Biochemist: What surface of the target does this nanobody cover? The target is a helix-turn-helix domain-containing protein from Enterobacteriaceae.

Target sequence: MQSPLRNVRKAHGFTLQHVAAGVQVNPATLSRIERLEQVPSIDLAERLANFFKGEISEMQILYRVEKRRWSIAMQ

Starting nanobody: QVQLQESGGGLVQSGGSLRLSCAASRNISSLKAVGWYRQAPGNQRELVASITNDGTTNYVDSVKGRFTISRDIAENTVYLQMNSLNPEDTAVYYCKGIELRGPSYDIYWGKGTQVTVSS

In silico complex, binder last:
């Protein structure tokens, strides 16, 4: 299952480097966030949502990562 | 500025097929990406599939294996072939274009075309 963030980035044809530069974060960090291996800060989630002009919300970025981790831990 | 016009929507029985077309007012190769989105009543508009200017395609999990996005550069048109349709695919389908503008980008939307899948 692809994260909503990865879906939106790929749908725009943007590389990790392009988005990472636009939100001022390390590309490796962005990669881990979109693979649901790292939870972004609230500030970074806001910058990502703004970069995609609201197509993906801060809540979708923050809560999908948290929901996935909790779901896996409960199994 | 780019104008996008969808066509090919309609009423189809479950298990049927439809092909949507998105005609652009200028060269689709100049757009970074063209995508199909859909919106059912009471829901948010959601990504279905996209094709980037290098020809790379992306699909959401719910349509993989059933839908195919493609383009015809000479006809300036992007297509969405929808097979094995079910009632949950019923929605207004929108074409979206992305154009790079320096470090930023512009978004263009079509007016939408209705797809209705009966049981």
């Amino acid at each position: 299952m692809q994260s909503p963030l990865r879906n939106v980035r790929k749908a725009h044809g943007f590389t990790l480097q392009h988005v990472a530069a636009g939100v001022q974060v390390n590309p490796a960090t962005l990669s881990r966030i979109e693979r649901l291996e790292q939870v972004p800060s609230i500030d970074l989630a806001e910058r990502l949502a703004n970069f995609f002009k609201g197509e993906i919300s801060e809540m979708q970025i923050l809560y999908r990562v948290e929901k996935r981790r909790w779901s896996i831990a409960m199994q | 500025q780019v104008q996008l016009q969808e066509s090919g929507g309609g009423l189809v029985q479950s298990g049927g097929s439809l092909r949507l077309s998105c005609a652009a007012s200028r060269n689709i190769s100049s757009l970074k990406a063209v995508g199909w989105y859909r919106q059912a009543p009471g829901n948010q508009r959601e990504l279905v599939a996209s094709i980037t200017n290098d020809g790379t395609t992306n699909y959401v999990d719910s349509v993989k294996g059933r839908f195919t996005i493609s383009r015809d550069i000479a006809e300036n048109t992007v297509y969405l072939q929808m097979n094995s349709l079910n009632p949950e695919d019923t929605a207004v389908y929108y074409c979206k274009g992305i154009e790079l503008r320096g470090p930023s980008y512009d978004i263009y939307w079509g007016k939408g075309t209705q797809v209705t899948v009966s049981s």

Structural biologist: It covers a helix end and the adjoining loop, around target Lys10 to Phe14, and a second patch at target Phe51, Lys53 and Glu55. Numbering is sequential along each chain, with no antibody scheme. All structures and binding effects here come from a predictive model rather than from experiments.

Biochemist: With phenylalanine in place of Lys32 and leucine in place of Ile107, how does the binder compare with the starting design?

Structural biologist: It is predicted to bind far worse. Originally, Lys32 in CDR1 rests on target Gly13, and Ile107 in CDR3 grazes target Lys53. The new design has no reliable placement, and neither substitution can be blamed alone.

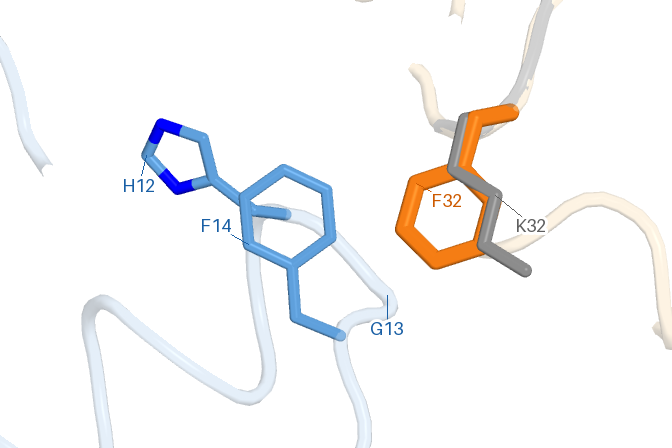
Phenylalanine in place of Lys32 near target His12, Gly13 and Phe14, with the old side chain gray, the new one orange and target residues blue. These views use one predicted model apiece and draw its polar contacts as dashes; the text counts only contacts that most of the models share.

Biochemist: If we put isoleucine in place of Asn58, do we lose affinity?

Structural biologist: No, predicted affinity rises, and this becomes the current lead. This CDR2 position gives up a hydrogen bond to the backbone of target Lys10 but still lies against that residue, while binder Ser50 gains one to the backbone of target Ala11. A nonpolar side chain may settle better on this helix end.

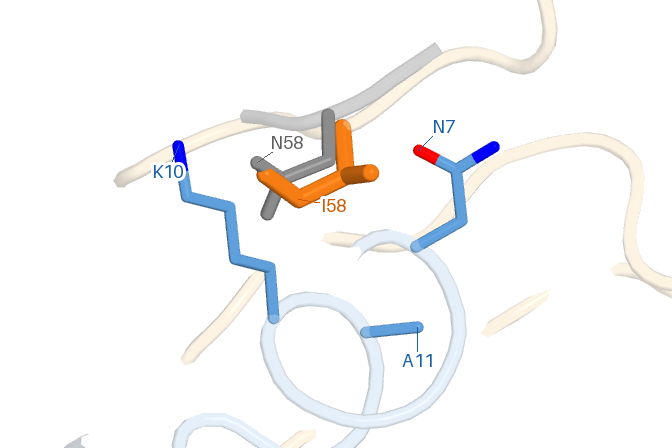
Isoleucine in place of Asn58, beside target Asn7, Lys10 and Ala11.

Biochemist: Would isoleucine in place of Thr52, with serine in place of Lys96, help or hurt?

Structural biologist: Neither, really, in the prediction, so neither is kept. In CDR3, serine loses the lysine's hydrogen bond to target His12 and salt bridge with Glu55. In CDR2, Ile52 reaches target Ala11 as well as Gly13. Added packing here and elsewhere may offset the loss.

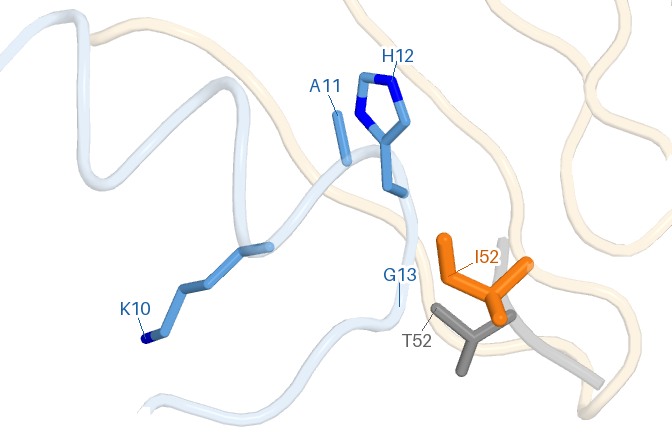
Isoleucine in place of Thr52, with target Lys10 through Gly13.

Biochemist: How would you characterise the impact of tryptophan in place of Tyr105 on the bound state?

Structural biologist: The modelled bound state is destabilised, so tyrosine stays. The larger CDR3 ring keeps the contacts with target His12, Phe14, Phe51 and Lys53, adding Phe52 and a backbone hydrogen bond to Lys53. However, framework Tyr37 and Leu47 lose target Glu55 and Asn7 respectively, which may outweigh the local gain.

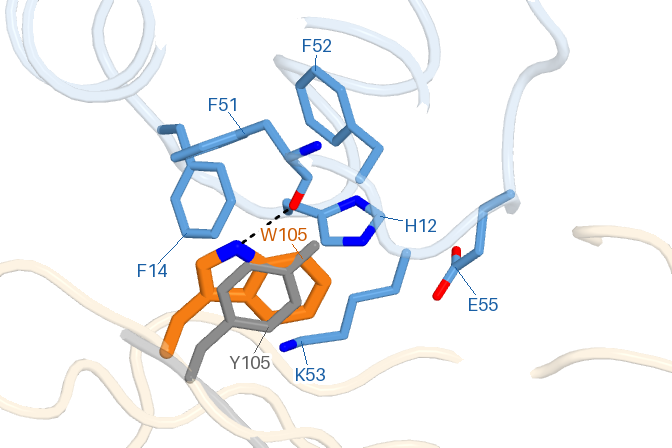
Tryptophan in place of Tyr105, among target His12, Phe14, Phe51, Phe52 and Lys53.

Biochemist: With valine in place of Thr52, how does binding compare with the current lead?

Structural biologist: It is predicted to be comparable, and threonine stays. Both similarly shaped side chains sit against target Gly13, suggesting that the hydroxyl contributes little.

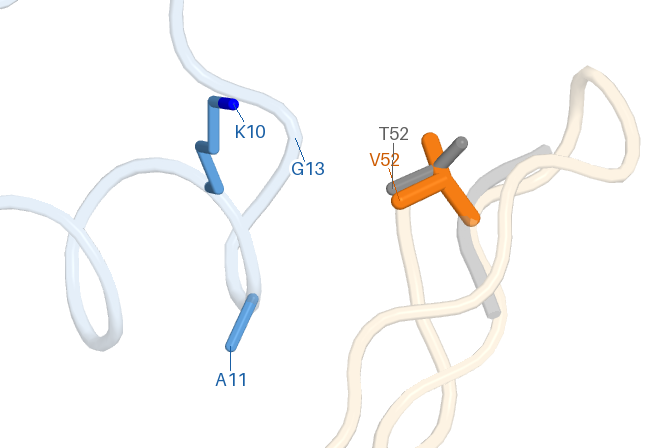
Valine in place of Thr52, near target Lys10, Ala11 and Gly13.

Biochemist: Does asparagine in place of Ala33 cost us affinity?

Structural biologist: No, the model has us gaining it, and this design becomes the current lead. Asn33 keeps alanine's contact with target His12 and adds a hydrogen bond to the backbone of Ala11. Helix ends expose backbone groups that an amide can plausibly satisfy. Binder Leu100 also reaches target His18, although binder Lys32 and Tyr37 lose their contacts.

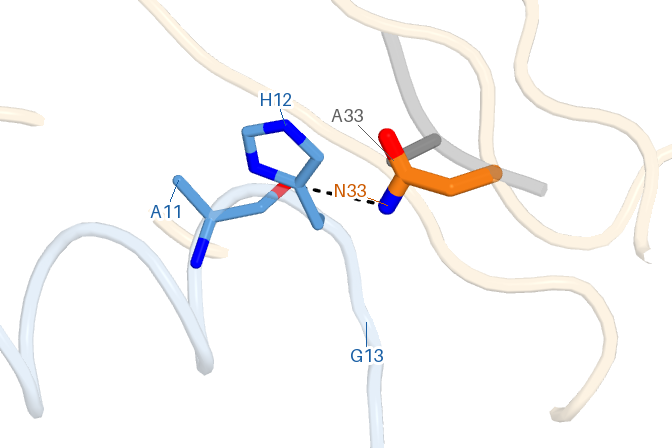
Asparagine in place of Ala33, beside target Ala11, His12 and Gly13.

Biochemist: Would phenylalanine in place of Lys96 help or hurt the interaction?

Structural biologist: Hurt, badly, according to the prediction, which yields no dependable complex. An uncharged ring can supply neither the salt bridge with target Glu55 nor the hydrogen bond to His12, a likely reason.

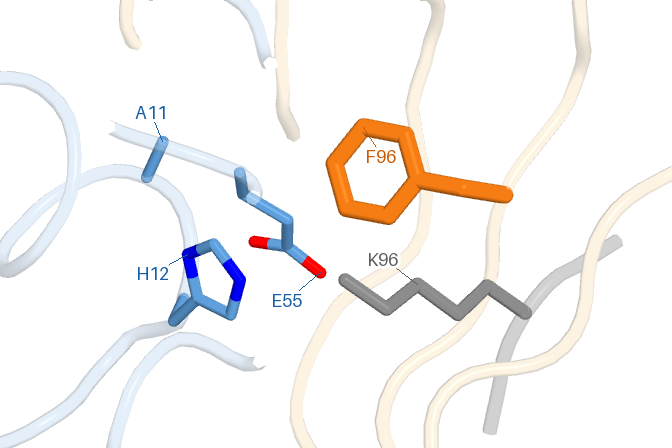
Phenylalanine in place of Lys96, with target Ala11, His12 and Glu55.

Biochemist: What does methionine in place of Asn33 do to the bound state?

Structural biologist: It is strongly destabilised in the model. Methionine still touches target His12, but the bond to the Ala11 backbone disappears, and binder Leu100 leaves target His18. Those losses may matter in this particular lead.

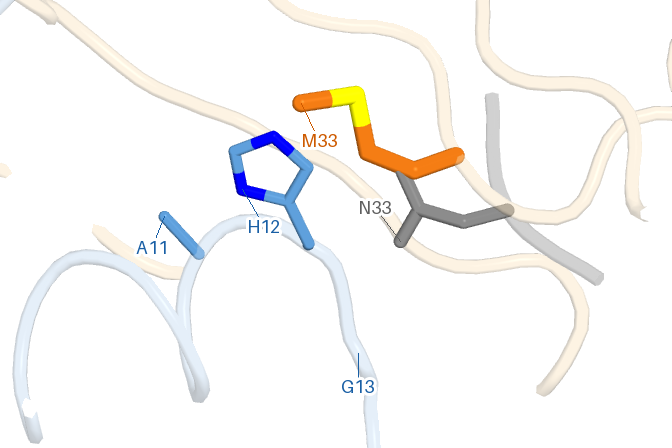
Methionine in place of Asn33, near target Ala11, His12 and Gly13.

Biochemist: How does a design with threonine in place of Lys96 compare with the current lead?

Structural biologist: It is expected to bind far worse, and its position on the target is uncertain. Threonine is polar, but it is uncharged and probably too short to reach target His12 and Glu55 as lysine does.

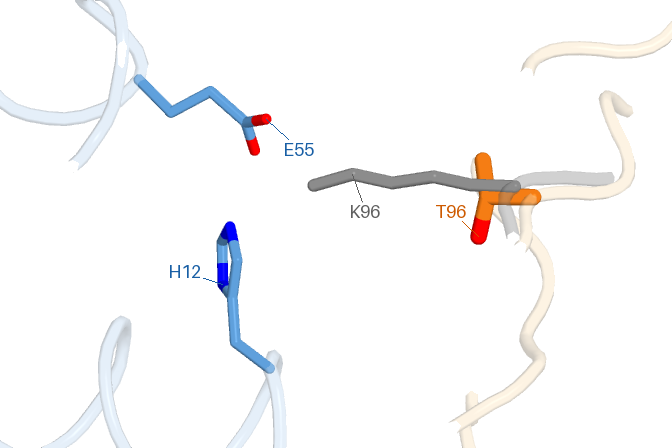
Threonine in place of Lys96, with target His12 and Glu55.

Biochemist: If we put tryptophan in place of Tyr105 and aspartate in place of Ile107, do we lose affinity?

Structural biologist: No, computed affinity improves, and both join Ile58 and Asn33 in the current lead. Trp105 again adds target Phe52 and a backbone hydrogen bond to Lys53, while binder Ser104 gains a backbone hydrogen bond to target His18. Asp107, like isoleucine, lies against target Lys53, whose positive charge may suit it despite the nearby negative Glu55. Tryptophan alone hurts an earlier lead, so the difference could reflect Asp107, the presence of Asn33, or both.

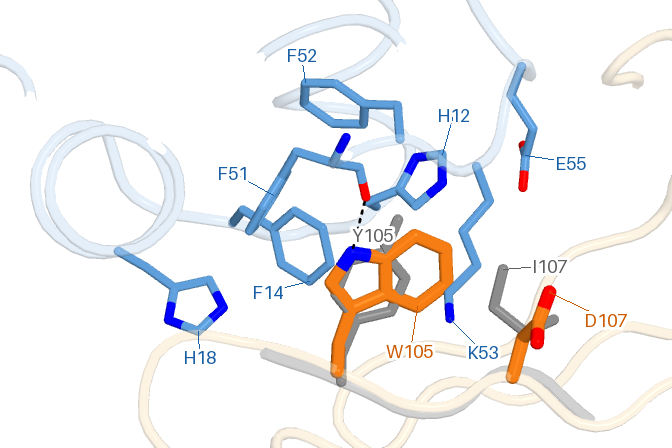
Tryptophan in place of Tyr105 and aspartate in place of Ile107, with target Phe14, His18, Phe52, Lys53 and Glu55.

Biochemist: Would aspartate in place of Asn33 help or hurt?

Structural biologist: Hurt, by a large predicted margin, with no trustworthy binding geometry. Aspartate has asparagine's shape but cannot donate a hydrogen bond to the backbone of target Ala11, and its charge probably sits poorly beside the carbonyls of a helix end.

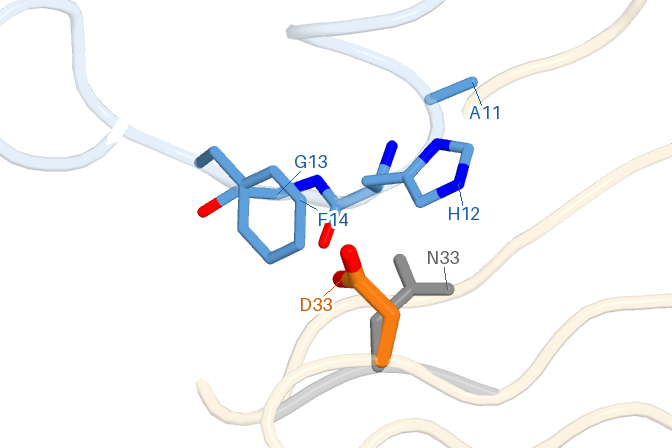
Aspartate in place of Asn33, with target Ala11 through Phe14.

Biochemist: How does asparagine in place of Asp107 affect the bound state?

Structural biologist: The computed complex is destabilised. Aspartate rests against target Lys53, whereas asparagine only brushes Lys53 and Glu55. That suggests attraction to the lysine is worth more than relief from the neighbouring like charge.

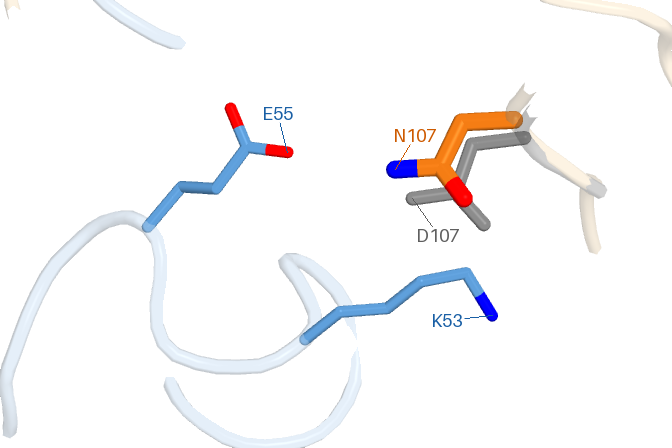
Asparagine in place of Asp107, beside target Lys53 and Glu55.

Biochemist: With histidine in place of Asn33, how does the binder compare with the current lead?

Structural biologist: Predicted binding is far worse. Yet histidine keeps the hydrogen bond to the backbone of target Ala11 and the contact with His12, and binder Lys32 gains a bond to the backbone of target Gly13. The contacts don't explain this result.

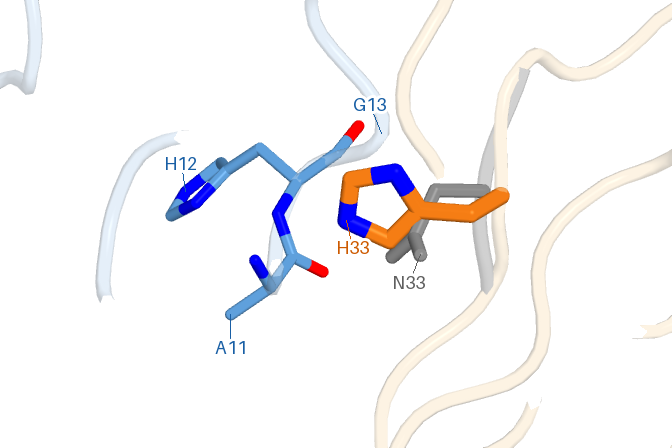
Histidine in place of Asn33, near target Ala11, His12 and Gly13.

Biochemist: Do we lose affinity with leucine in place of Trp105?

Structural biologist: Yes, predicted affinity falls sharply, and no convincing complex emerges. Tryptophan spans target His12, Phe14, Phe51, Phe52 and Lys53. Leucine is hydrophobic too, but presumably lacks the broad, flat face to cover this largely aromatic patch.

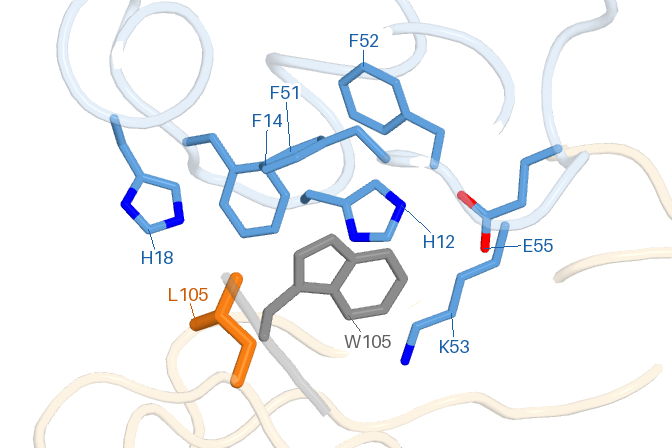
Leucine in place of Trp105, among target His12, Phe14, Phe51, Phe52 and Lys53.

Biochemist: Would serine in place of Ile98 help or hurt?

Structural biologist: Hurt, greatly, in the model. Ile98 in CDR3 lies against target His12 and Phe14, while serine scarcely reaches His12. The binder shifts, and its Asn33 loses the bond to target Ala11, while its Thr52 and Leu100 leave target Gly13 and His18. New contacts form elsewhere, but isoleucine's bulk seems to keep the interface seated.

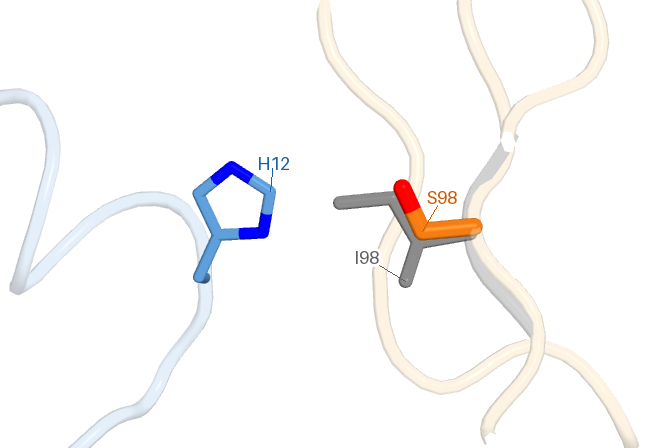
Serine in place of Ile98, beside target His12.

Biochemist: In the current lead, what is the impact of methionine in place of Asn33 on the bound state?

Structural biologist: Its predicted stability is essentially unaltered, so asparagine stays. Methionine trades the hydrogen bond to target Ala11 for packing there, and keeps His12. Binder Lys32 bonds to the backbone of target Gly13, and binder Tyr37 settles against target Glu55. These gains, or support from Trp105 and Asp107, may explain why a previously costly substitution is now tolerated.

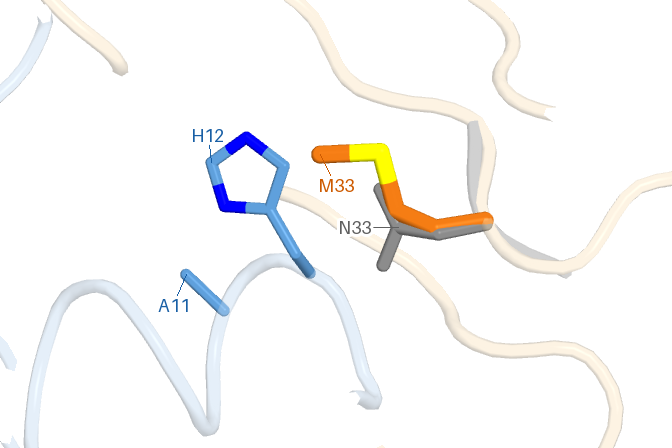
Methionine in place of Asn33, with target Ala11 and His12.

Biochemist: How does binding compare after putting methionine in place of Leu100?

Structural biologist: It is predicted to be worse than in the current lead. Either CDR3 side chain contacts target Phe14 and His18, but binder Ser104 loses its backbone hydrogen bond to that histidine. Branched leucine may hold the loop more firmly than flexible methionine.

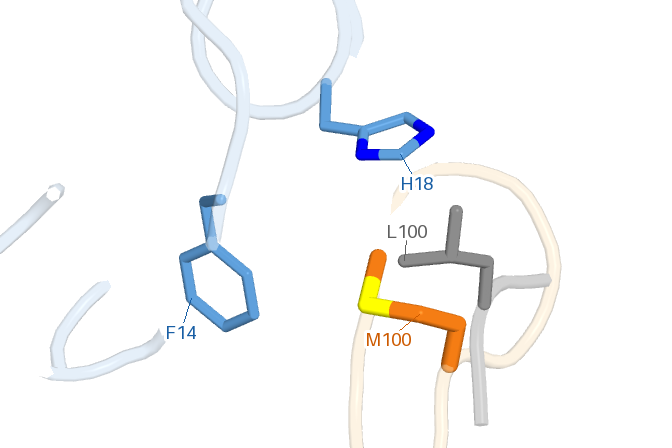
Methionine in place of Leu100, beside target Phe14 and His18.

Biochemist: If we put arginine in place of Trp105 and tyrosine in place of Asp107, do we lose affinity?

Structural biologist: Yes, expected affinity drops steeply, and the binder cannot be placed with confidence. The design removes both the ring on the aromatic patch and the negative charge by target Lys53, while adding a positive charge nearby. Either substitution could be responsible.

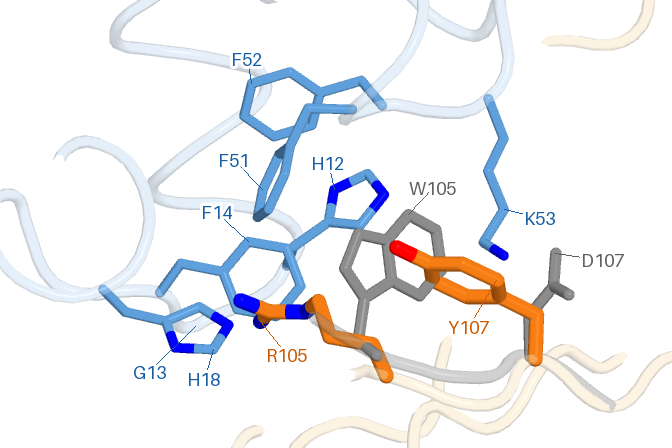
Arginine in place of Trp105 and tyrosine in place of Asp107, with target His12, Phe14, Phe51, Phe52 and Lys53.

Biochemist: Would phenylalanine in place of Pro103 help or hurt?

Structural biologist: Neither, really, as modelled, so proline stays. Both residues touch target Ala21 from CDR3, and the larger ring finds no additional partner.

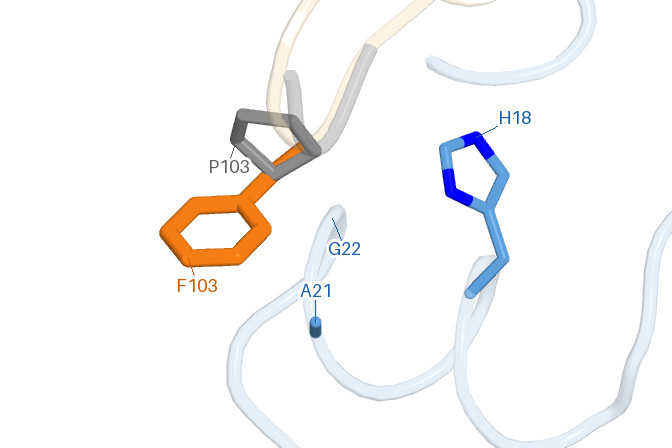
Phenylalanine in place of Pro103, near target His18, Ala21 and Gly22.

Biochemist: Which design comes out best overall?

Structural biologist: The one with asparagine in place of Ala33, isoleucine in place of Asn58, tryptophan in place of Tyr105 and aspartate in place of Ile107. It is predicted to bind far better than the start, with a confidently modelled interface.

Final nanobody: QVQLQESGGGLVQSGGSLRLSCAASRNISSLKNVGWYRQAPGNQRELVASITNDGTTIYVDSVKGRFTISRDIAENTVYLQMNSLNPEDTAVYYCKGIELRGPSWDDYWGKGTQVTVSS

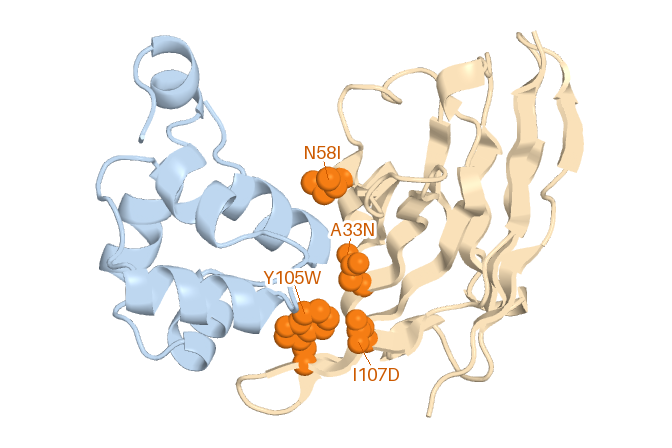
The whole final complex, with the target pale blue, the binder pale orange and side chains that differ from the start as orange spheres.

Biochemist: So what does this target want from a binder?

Structural biologist: The predictions favor a CDR3 that covers the target's aromatic residues: a broad ring at binder position 105, with branched hydrophobic side chains at 98 and 100 against target His12, Phe14 and His18. They also favor complementary charges, with binder Lys96 at target Glu55 and binder Asp107 beside target Lys53. Tryptophan at 105 comes out ahead only in the company of Asp107 and Asn33.

At the target's helix end, they favor a small neutral amide at binder position 33, bonding to the backbone of target Ala11, and nonpolar isoleucine at binder position 58. Binder positions 52 and 103 look more tolerant.

The predictions argue against shrinking Ile98, putting a nonaromatic residue at 105, neutralising Asp107, or using methionine at 100 or aspartate or histidine at 33. Methionine at 33 and loss of Lys96 are both risky: each is tolerated in one setting and very costly otherwise.